Researcher: The target is a J domain-containing protein from rosids, possibly just one domain of it, and the binder is a nanobody of 118 residues.

Target sequence: MQGDEARLLLGFPPDSRPTPSQIKAAYRKKVWESHPDLFPVHQKPSAESKFKLIAEAYACLQSGNSPTFICF

Starting binder: QVQLVESGGGLVRPGGSLRLSCAASGSLSEDSYMGWYRQAPGKQRELVARILDEELISYADSVKGRFTISRDNAKNAVYLQMNSLKPEDTAVYYCNAGELLDFSISYWGQGTQVTVSS

Modelled complex:
Amino acid sequence: MQGDEARLLLGFPPDSRPTPSQIKAAYRKKVWESHPDLFPVHQKPSAESKFKLIAEAYACLQSGNSPTFICF
Amino acid sequence: QVQLVESGGGLVRPGGSLRLSCAASGSLSEDSYMGWYRQAPGKQRELVARILDEELISYADSVKGRFTISRDNAKNAVYLQMNSLKPEDTAVYYCNAGELLDFSISYWGQGTQVTVSS
């Protein structure tokens, strides 16, 4: 995914340049909110899908912090 | 490797209080969470409370306002203060720890019995 997409998934504006500390704090909050154990059984698959995207976004921003950076 | 040891369970009358403690041996990362689950006879194990830090805490609806989870990183321990206990809180309470980044990494204690009875 692109760095802009990753920032949006973590709740940052696409043109922002959050610090590593801000990125980690946003990631921790997003993962906490999406944990499957917090949802009824019928909502767990959606929570797992959201968790995967958030984890990919965090890994992306750890590799680079440019709007055009593409994560693999 | 992390080993979890629970303590503080017991028998208490309705309306009473208990404090559960769980100490972790070994290293937990800064992105680890700790928590408590419970299992009553004939029921599935359910989340009671979970804590990452002071700002990120979750409670089951059935215990909100009565139970308080806290964590001491220096002691590598998690606590559950249980107030206004009811017979339906009777269960084996399990300490749990895991990694925020990898939900497949999970550690469980042996459990401590809590019985709320007249």

Where do they meet?

Modeller: At a mostly helical site running from target Lys24 to Lys52. Binder Tyr33, Arg50, Leu52, Leu56, Ser58 and Leu100 surround target Trp32, while CDR3 also covers target Tyr27, Val31, Pro36 and Phe51. Salt bridges reach target Lys24, Arg28 and Asp37. Numbering is sequential along each chain, not an antibody scheme. All structures and binding effects here are computed predictions rather than measurements.

Researcher: Is this binder improved by L100W, in CDR3?

Modeller: It appears not; predicted binding worsens. Leu100 nestles against target Arg28, Val31 and Trp32. The mutant has no reliable modelled placement, so its contacts are unknown, but tryptophan may be too bulky for that space. Leucine stays.

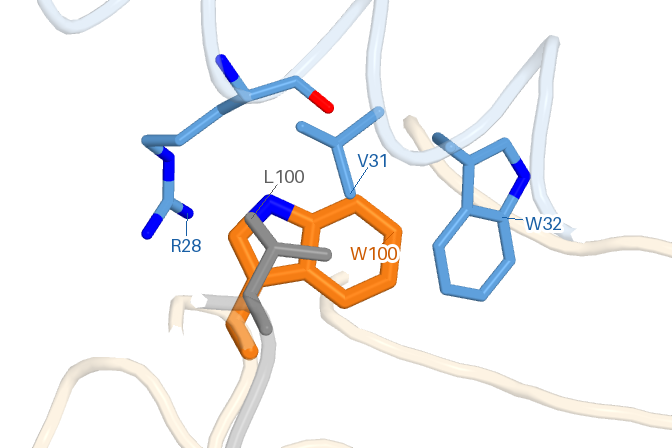
L100W beside target Arg28, Val31 and Trp32, with the old side chain gray, the new one orange and target residues blue. The close-ups each come from a single predicted structure, whose polar contacts are dashed; the text goes by what most predictions agree on, which may be fewer bonds.

Researcher: What consequence does L56I, in CDR2, have for binding?

Modeller: Essentially none is predicted. Leucine touches target Lys29 and Trp32, whereas isoleucine keeps only Trp32. Binder Tyr33 gains contact and a hydrogen bond with target His35, but binder Glu30 loses its backbone hydrogen bond to target Arg28, and binder Asp31 its salt bridge to target Lys24. These changes may cancel out. The parent sequence stands.

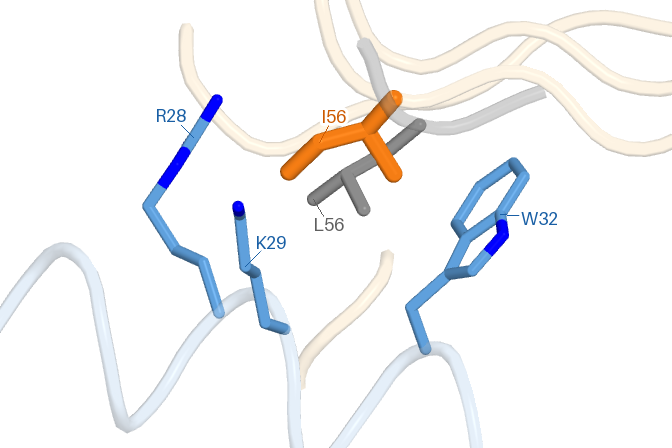
L56I with target Arg28, Lys29 and Trp32.

Researcher: Relative to the parent sequence, would the neighbouring I57L be expected to raise or lower binding?

Modeller: Neither; it would likely leave binding unchanged. Both residues only graze target Trp32, so their shape probably matters little. Binder Phe103 loses contact with target Val31 at no evident cost. The mutation is not kept.

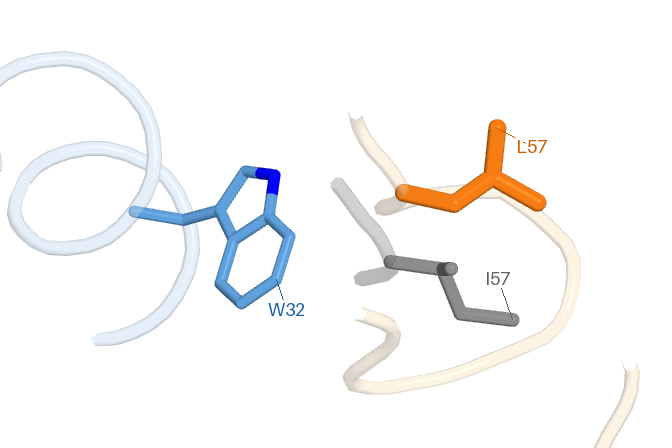
I57L with target Trp32.

Researcher: Is R50G, also in CDR2, an upgrade?

Modeller: No, it's predicted to be a sideways move. Arg50 lies against target Trp32, hydrogen-bonds to His35 and forms a salt bridge with Asp37, and glycine gives up nearly all of that. Binder Asp31 and Phe103 also lose target Lys24 and Val31, respectively. New contacts may compensate: binder Tyr33 and Leu47 meet target Leu38, and binder Tyr37 bonds to the backbone of target Asp37. Arginine stays.

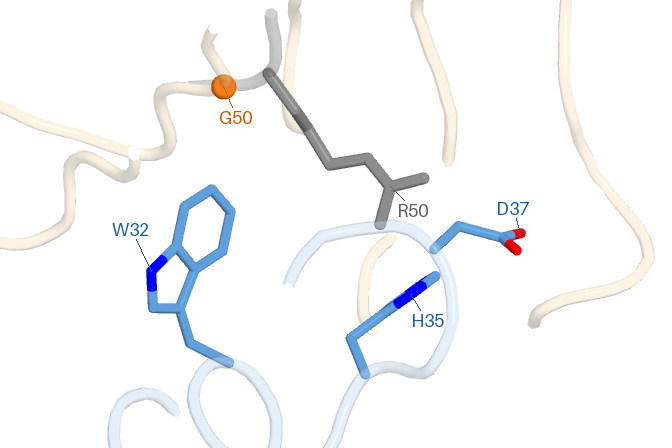
R50G with target Trp32, His35 and Asp37.

Researcher: Does binding survive E30D in CDR1, together with L100R and F103L in CDR3, intact?

Modeller: No, it weakens in the prediction, and all three are dropped. In the parent sequence, Glu30 pairs with target Lys24, Leu100 sits by target Arg28, and Phe103 covers target Val31, His35, Pro36 and Phe51. The mutant cannot be placed with confidence. Arginine could be repelled by target Arg28, and leucine offers less surface than phenylalanine, but no single mutation can be blamed.

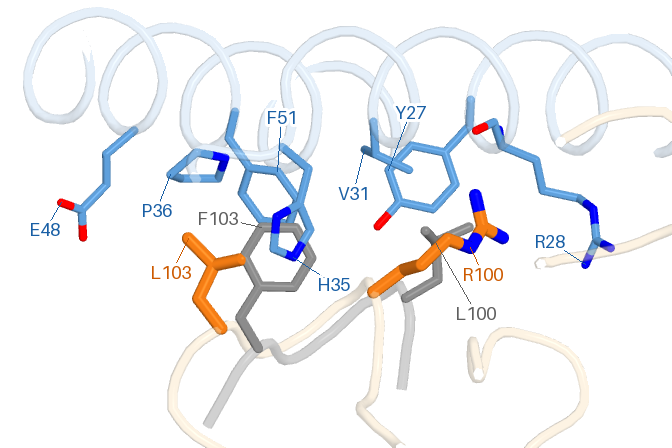
L100R and F103L with target Tyr27, Arg28, Val31, His35, Pro36, Glu48 and Phe51.

Researcher: Is the binder improved by combining L56V, I57L and S58F in CDR2?

Modeller: It appears not; computed binding worsens, so the parent sequence stands. There, Leu56 rests on target Lys29 and Trp32, Ile57 skims Trp32, and Ser58 hydrogen-bonds to it. No dependable arrangement emerges for the mutant. Phenylalanine cannot make serine's side-chain bond and valine has a shorter reach, though their effects cannot be separated.

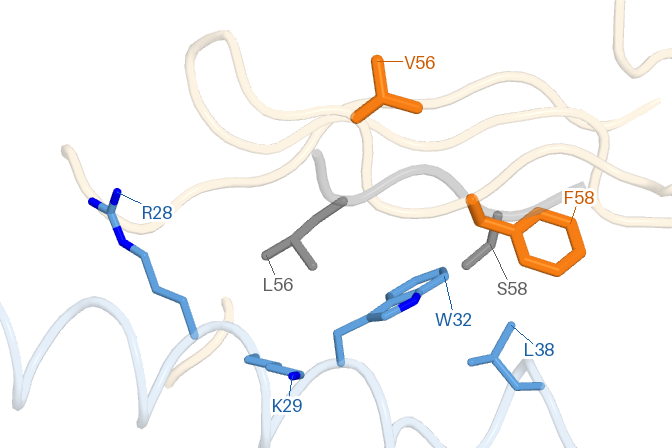
S58F and L56V with target Arg28, Lys29, Trp32 and Leu38.

Researcher: What does E30S do to binding?

Modeller: Predicted binding is about the same. Glu30 has a salt bridge to target Lys24 and a backbone hydrogen bond to Arg28, while serine only brushes Arg28. Binder Asp31 also lets go of target Lys24, and binder Leu101 gains target Val31. Pairing with that lysine seems dispensable, but serine is not carried forward.

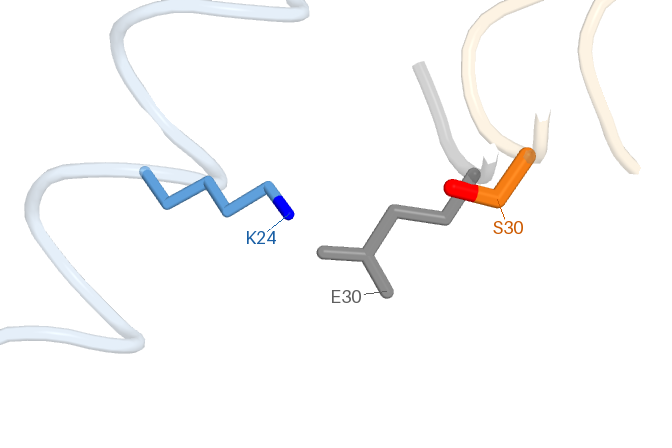
E30S with target Lys24.

Researcher: Would L101Y, in CDR3, be expected to raise or lower binding?

Modeller: Raise it, according to the prediction. Leucine contacts only target Tyr27, whereas tyrosine spans Tyr27 and Val31, so the broad ring probably covers this nonpolar patch better. Binder Tyr33 also gains a hydrogen bond to target Asp37. The improvement comes despite lost links from binder Glu30, Asp31 and Phe103 to target Arg28, Lys24 and Val31, respectively. This mutant becomes the parent sequence.

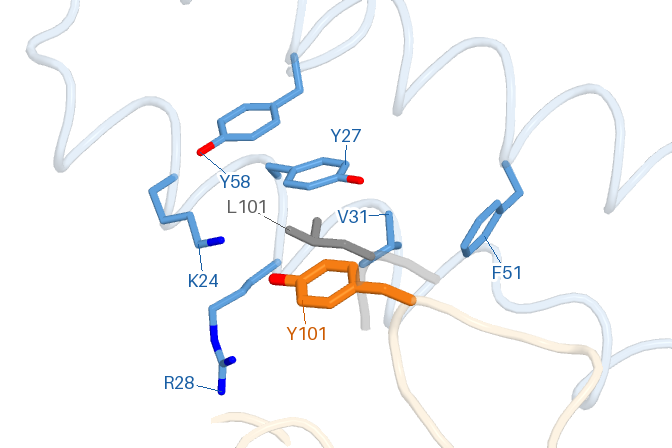
L101Y with target Lys24, Tyr27, Arg28, Val31, Phe51 and Tyr58.

Researcher: Is F103P an upgrade over that parent sequence?

Modeller: No, it's a sideways move in the model. Phe103 now lies against target His35, Pro36, Glu48 and Phe51. Proline retains Pro36 and Phe51, and binder Arg50 adds a hydrogen bond to the backbone of target Trp32. The retained nonpolar contacts, perhaps helped by that bond, may be enough. Proline is not adopted.

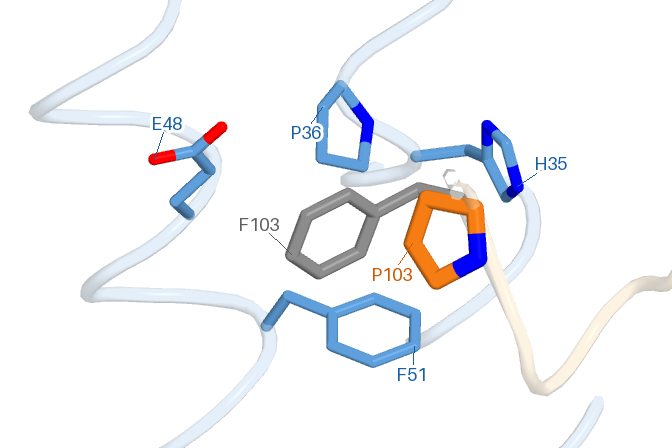
F103P with target His35, Pro36, Glu48 and Phe51.

Researcher: Does binding survive S106N, further along CDR3?

Modeller: Yes, it is predicted to remain intact, with no gain. Serine has no consistent target contact here, and asparagine only just reaches target Asp37, probably too lightly to matter. Serine stays.

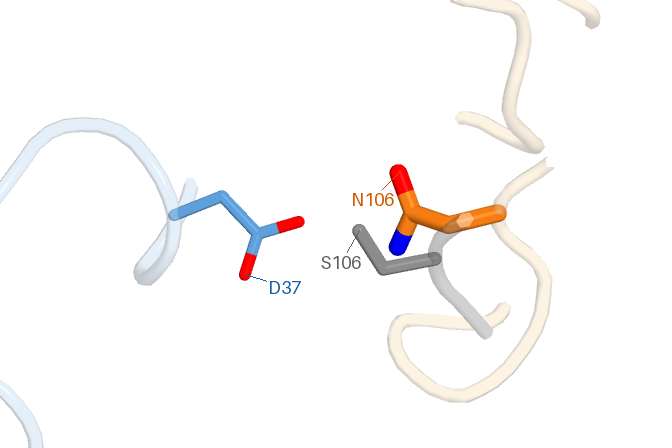
S106N with target Asp37.

Researcher: Is the binder improved by L56Y?

Modeller: It appears not; predicted binding hardly changes. Tyrosine touches target Lys29 and Trp32 just as leucine does, and binder Arg50 gains a hydrogen bond to the backbone of target Trp32. There seems to be room for a ring but no reward for one, and it is not kept.

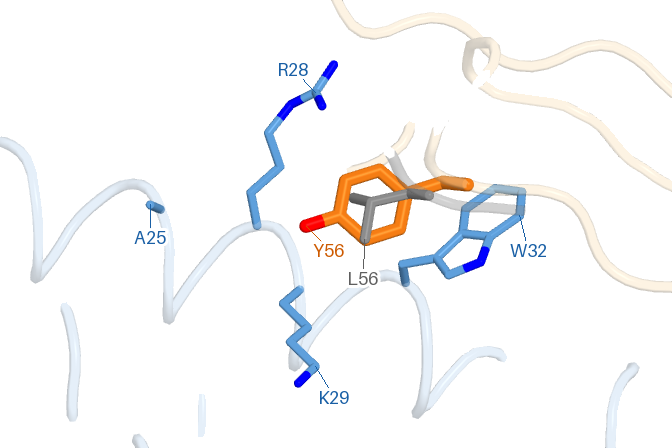
L56Y with target Ala25, Arg28, Lys29 and Trp32.

Researcher: What consequence does F103Y have?

Modeller: Predicted binding becomes stronger. Both rings contact target His35, Pro36, Glu48 and Phe51, so the contacts don't explain the gain. The added hydroxyl may suit the polar surroundings of target Glu48, although no new hydrogen bond appears. Tyr103 joins the parent sequence.

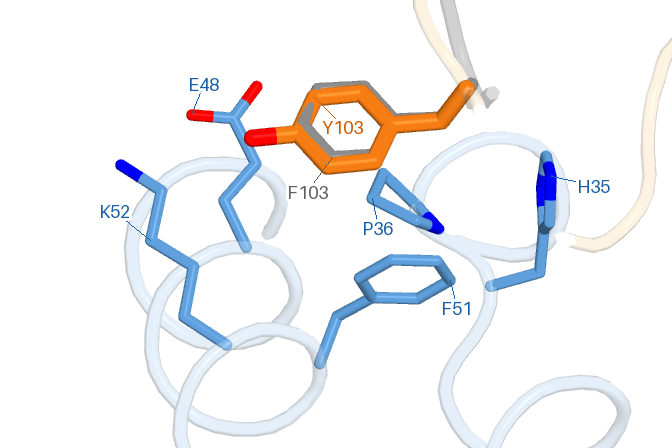
F103Y with target His35, Pro36, Glu48, Phe51 and Lys52.

Researcher: Would Y33Q, in CDR1, raise or lower binding?

Modeller: Neither; binding is expected to stay level. Tyr33 leans on target Trp32 and His35 and hydrogen-bonds to Asp37. Glutamine keeps the Trp32 contact and bonds to His35 instead, while binder Ser58 loses its bond to target Trp32. This may be a roughly even trade, and the parent sequence is unchanged.

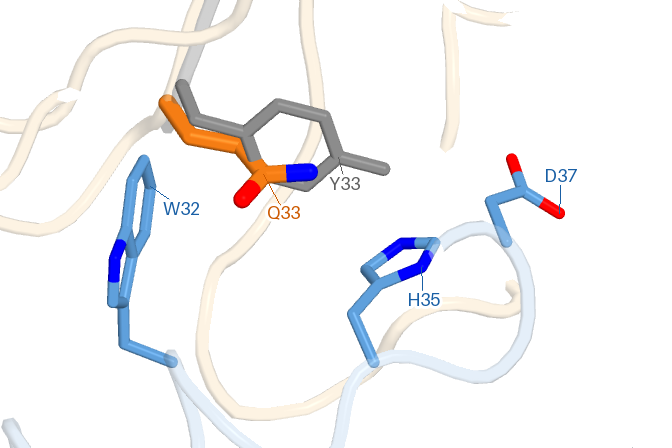
Y33Q with target Trp32, His35 and Asp37.

Researcher: Is Y33F an upgrade over the parent sequence?

Modeller: Yes, it's a predicted upgrade, and it is carried forward. The ring still meets target Trp32 and His35, although the hydrogen bond to target Asp37 disappears and binder Tyr103 loses target His35. Those losses don't explain an improvement. Possibly the polar groups of tyrosine and glutamine cost more to strip of water than their hydrogen bonds repay.

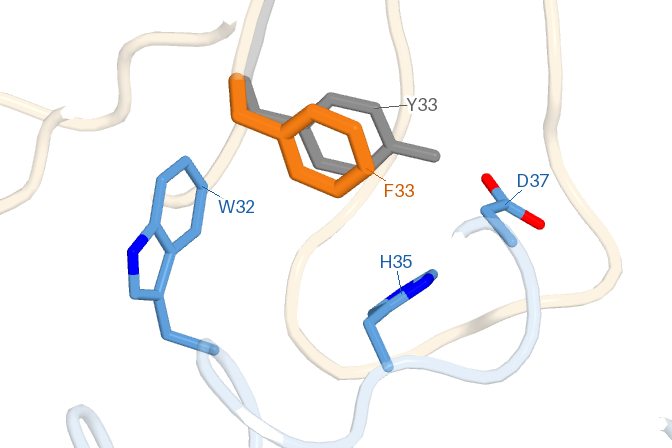
Y33F with target Trp32, His35 and Asp37.

Researcher: Does binding survive S58D intact?

Modeller: Yes, intact but no stronger in the prediction. Ser58 by now makes only glancing contact with target Trp32, whereas aspartate presses against it and forms a hydrogen bond. The cost of partly burying a charge may offset that bond. This mutant does not replace the parent sequence.

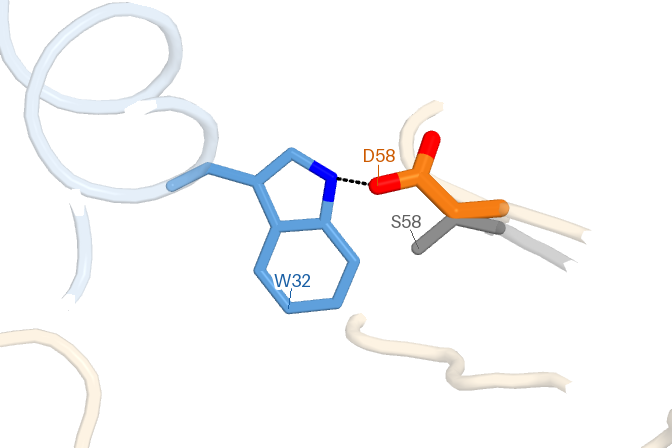
S58D with target Trp32.

Researcher: Is the binder improved by L56I and S58D together with E99H, in CDR3?

Modeller: It appears so; modelled binding strengthens, and all three are kept. Ile56 preserves leucine's contact with target Trp32, Asp58 again rests against and bonds to that tryptophan, and His99 retains glutamate's backbone hydrogen bond to target His35. Elsewhere, target Asp37 gains a contact from binder Phe33 and a hydrogen bond from binder Asn96. Target Arg28 gains a hydrogen bond from binder Tyr101 but loses its salt bridge with binder Asp53.

Removing glutamate's negative charge might ease the approach to target Asp37. However, E99H never appears alone, and although L56I and S58D were each neutral singly, the credit belongs to the combination.

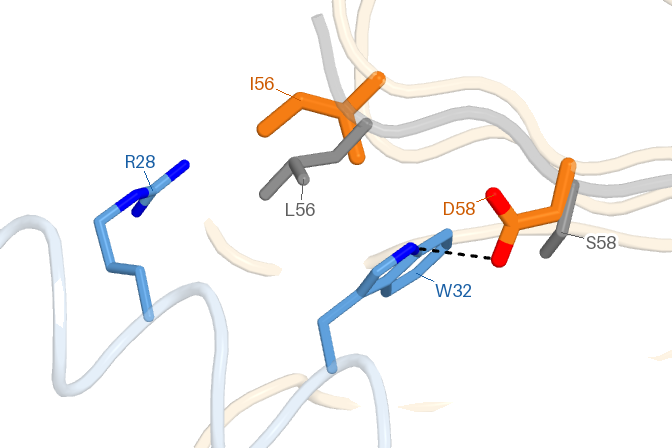
L56I and S58D with target Arg28 and Trp32.

Researcher: Which design is best overall?

Modeller: The one carrying Y33F, L56I, S58D, E99H, L101Y and F103Y. It is predicted to bind far better than the starting binder, with a confidently modelled interface.

Final sequence: QVQLVESGGGLVRPGGSLRLSCAASGSLSEDSFMGWYRQAPGKQRELVARILDEEIIDYADSVKGRFTISRDNAKNAVYLQMNSLKPEDTAVYYCNAGHLYDYSISYWGQGTQVTVSS

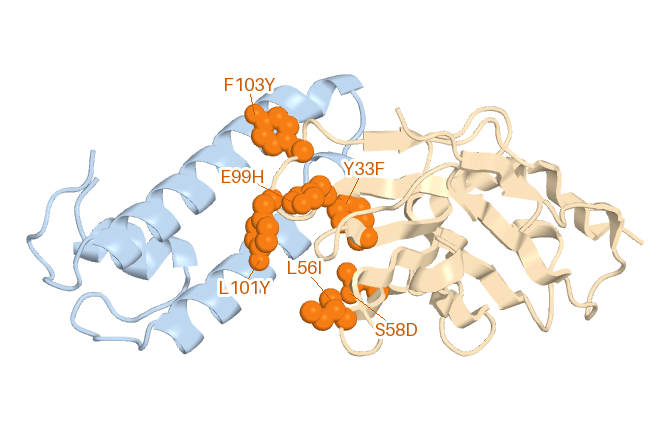
The whole final complex, with the target pale blue, the binder pale orange and side chains that differ from the start as orange spheres.

Researcher: What does this target want from a binder?

Modeller: The predictions favor a largely nonpolar collar around target Trp32, formed by binder Phe33, Leu52, Ile56 and Leu100, with Arg50 and Asp58 adding hydrogen bonds. Binder position 33 does best with phenylalanine, while 56 accepts leucine, isoleucine or tyrosine. In CDR3 they favor two tyrosines: 101 over target Tyr27, Arg28 and Val31, and 103 over target Pro36, Glu48 and Phe51. Uncharged polar residues, binder Tyr37, Asn96 and Ser106, serve target Asp37, and histidine at binder position 99 is supported only alongside Ile56 and Asp58.

They disfavor tryptophan at binder position 100 and, less directly, the combinations containing arginine there or phenylalanine at 58. Salt bridges to target Lys24 appear expendable, and an extra hydrogen bond does not by itself mean stronger predicted binding.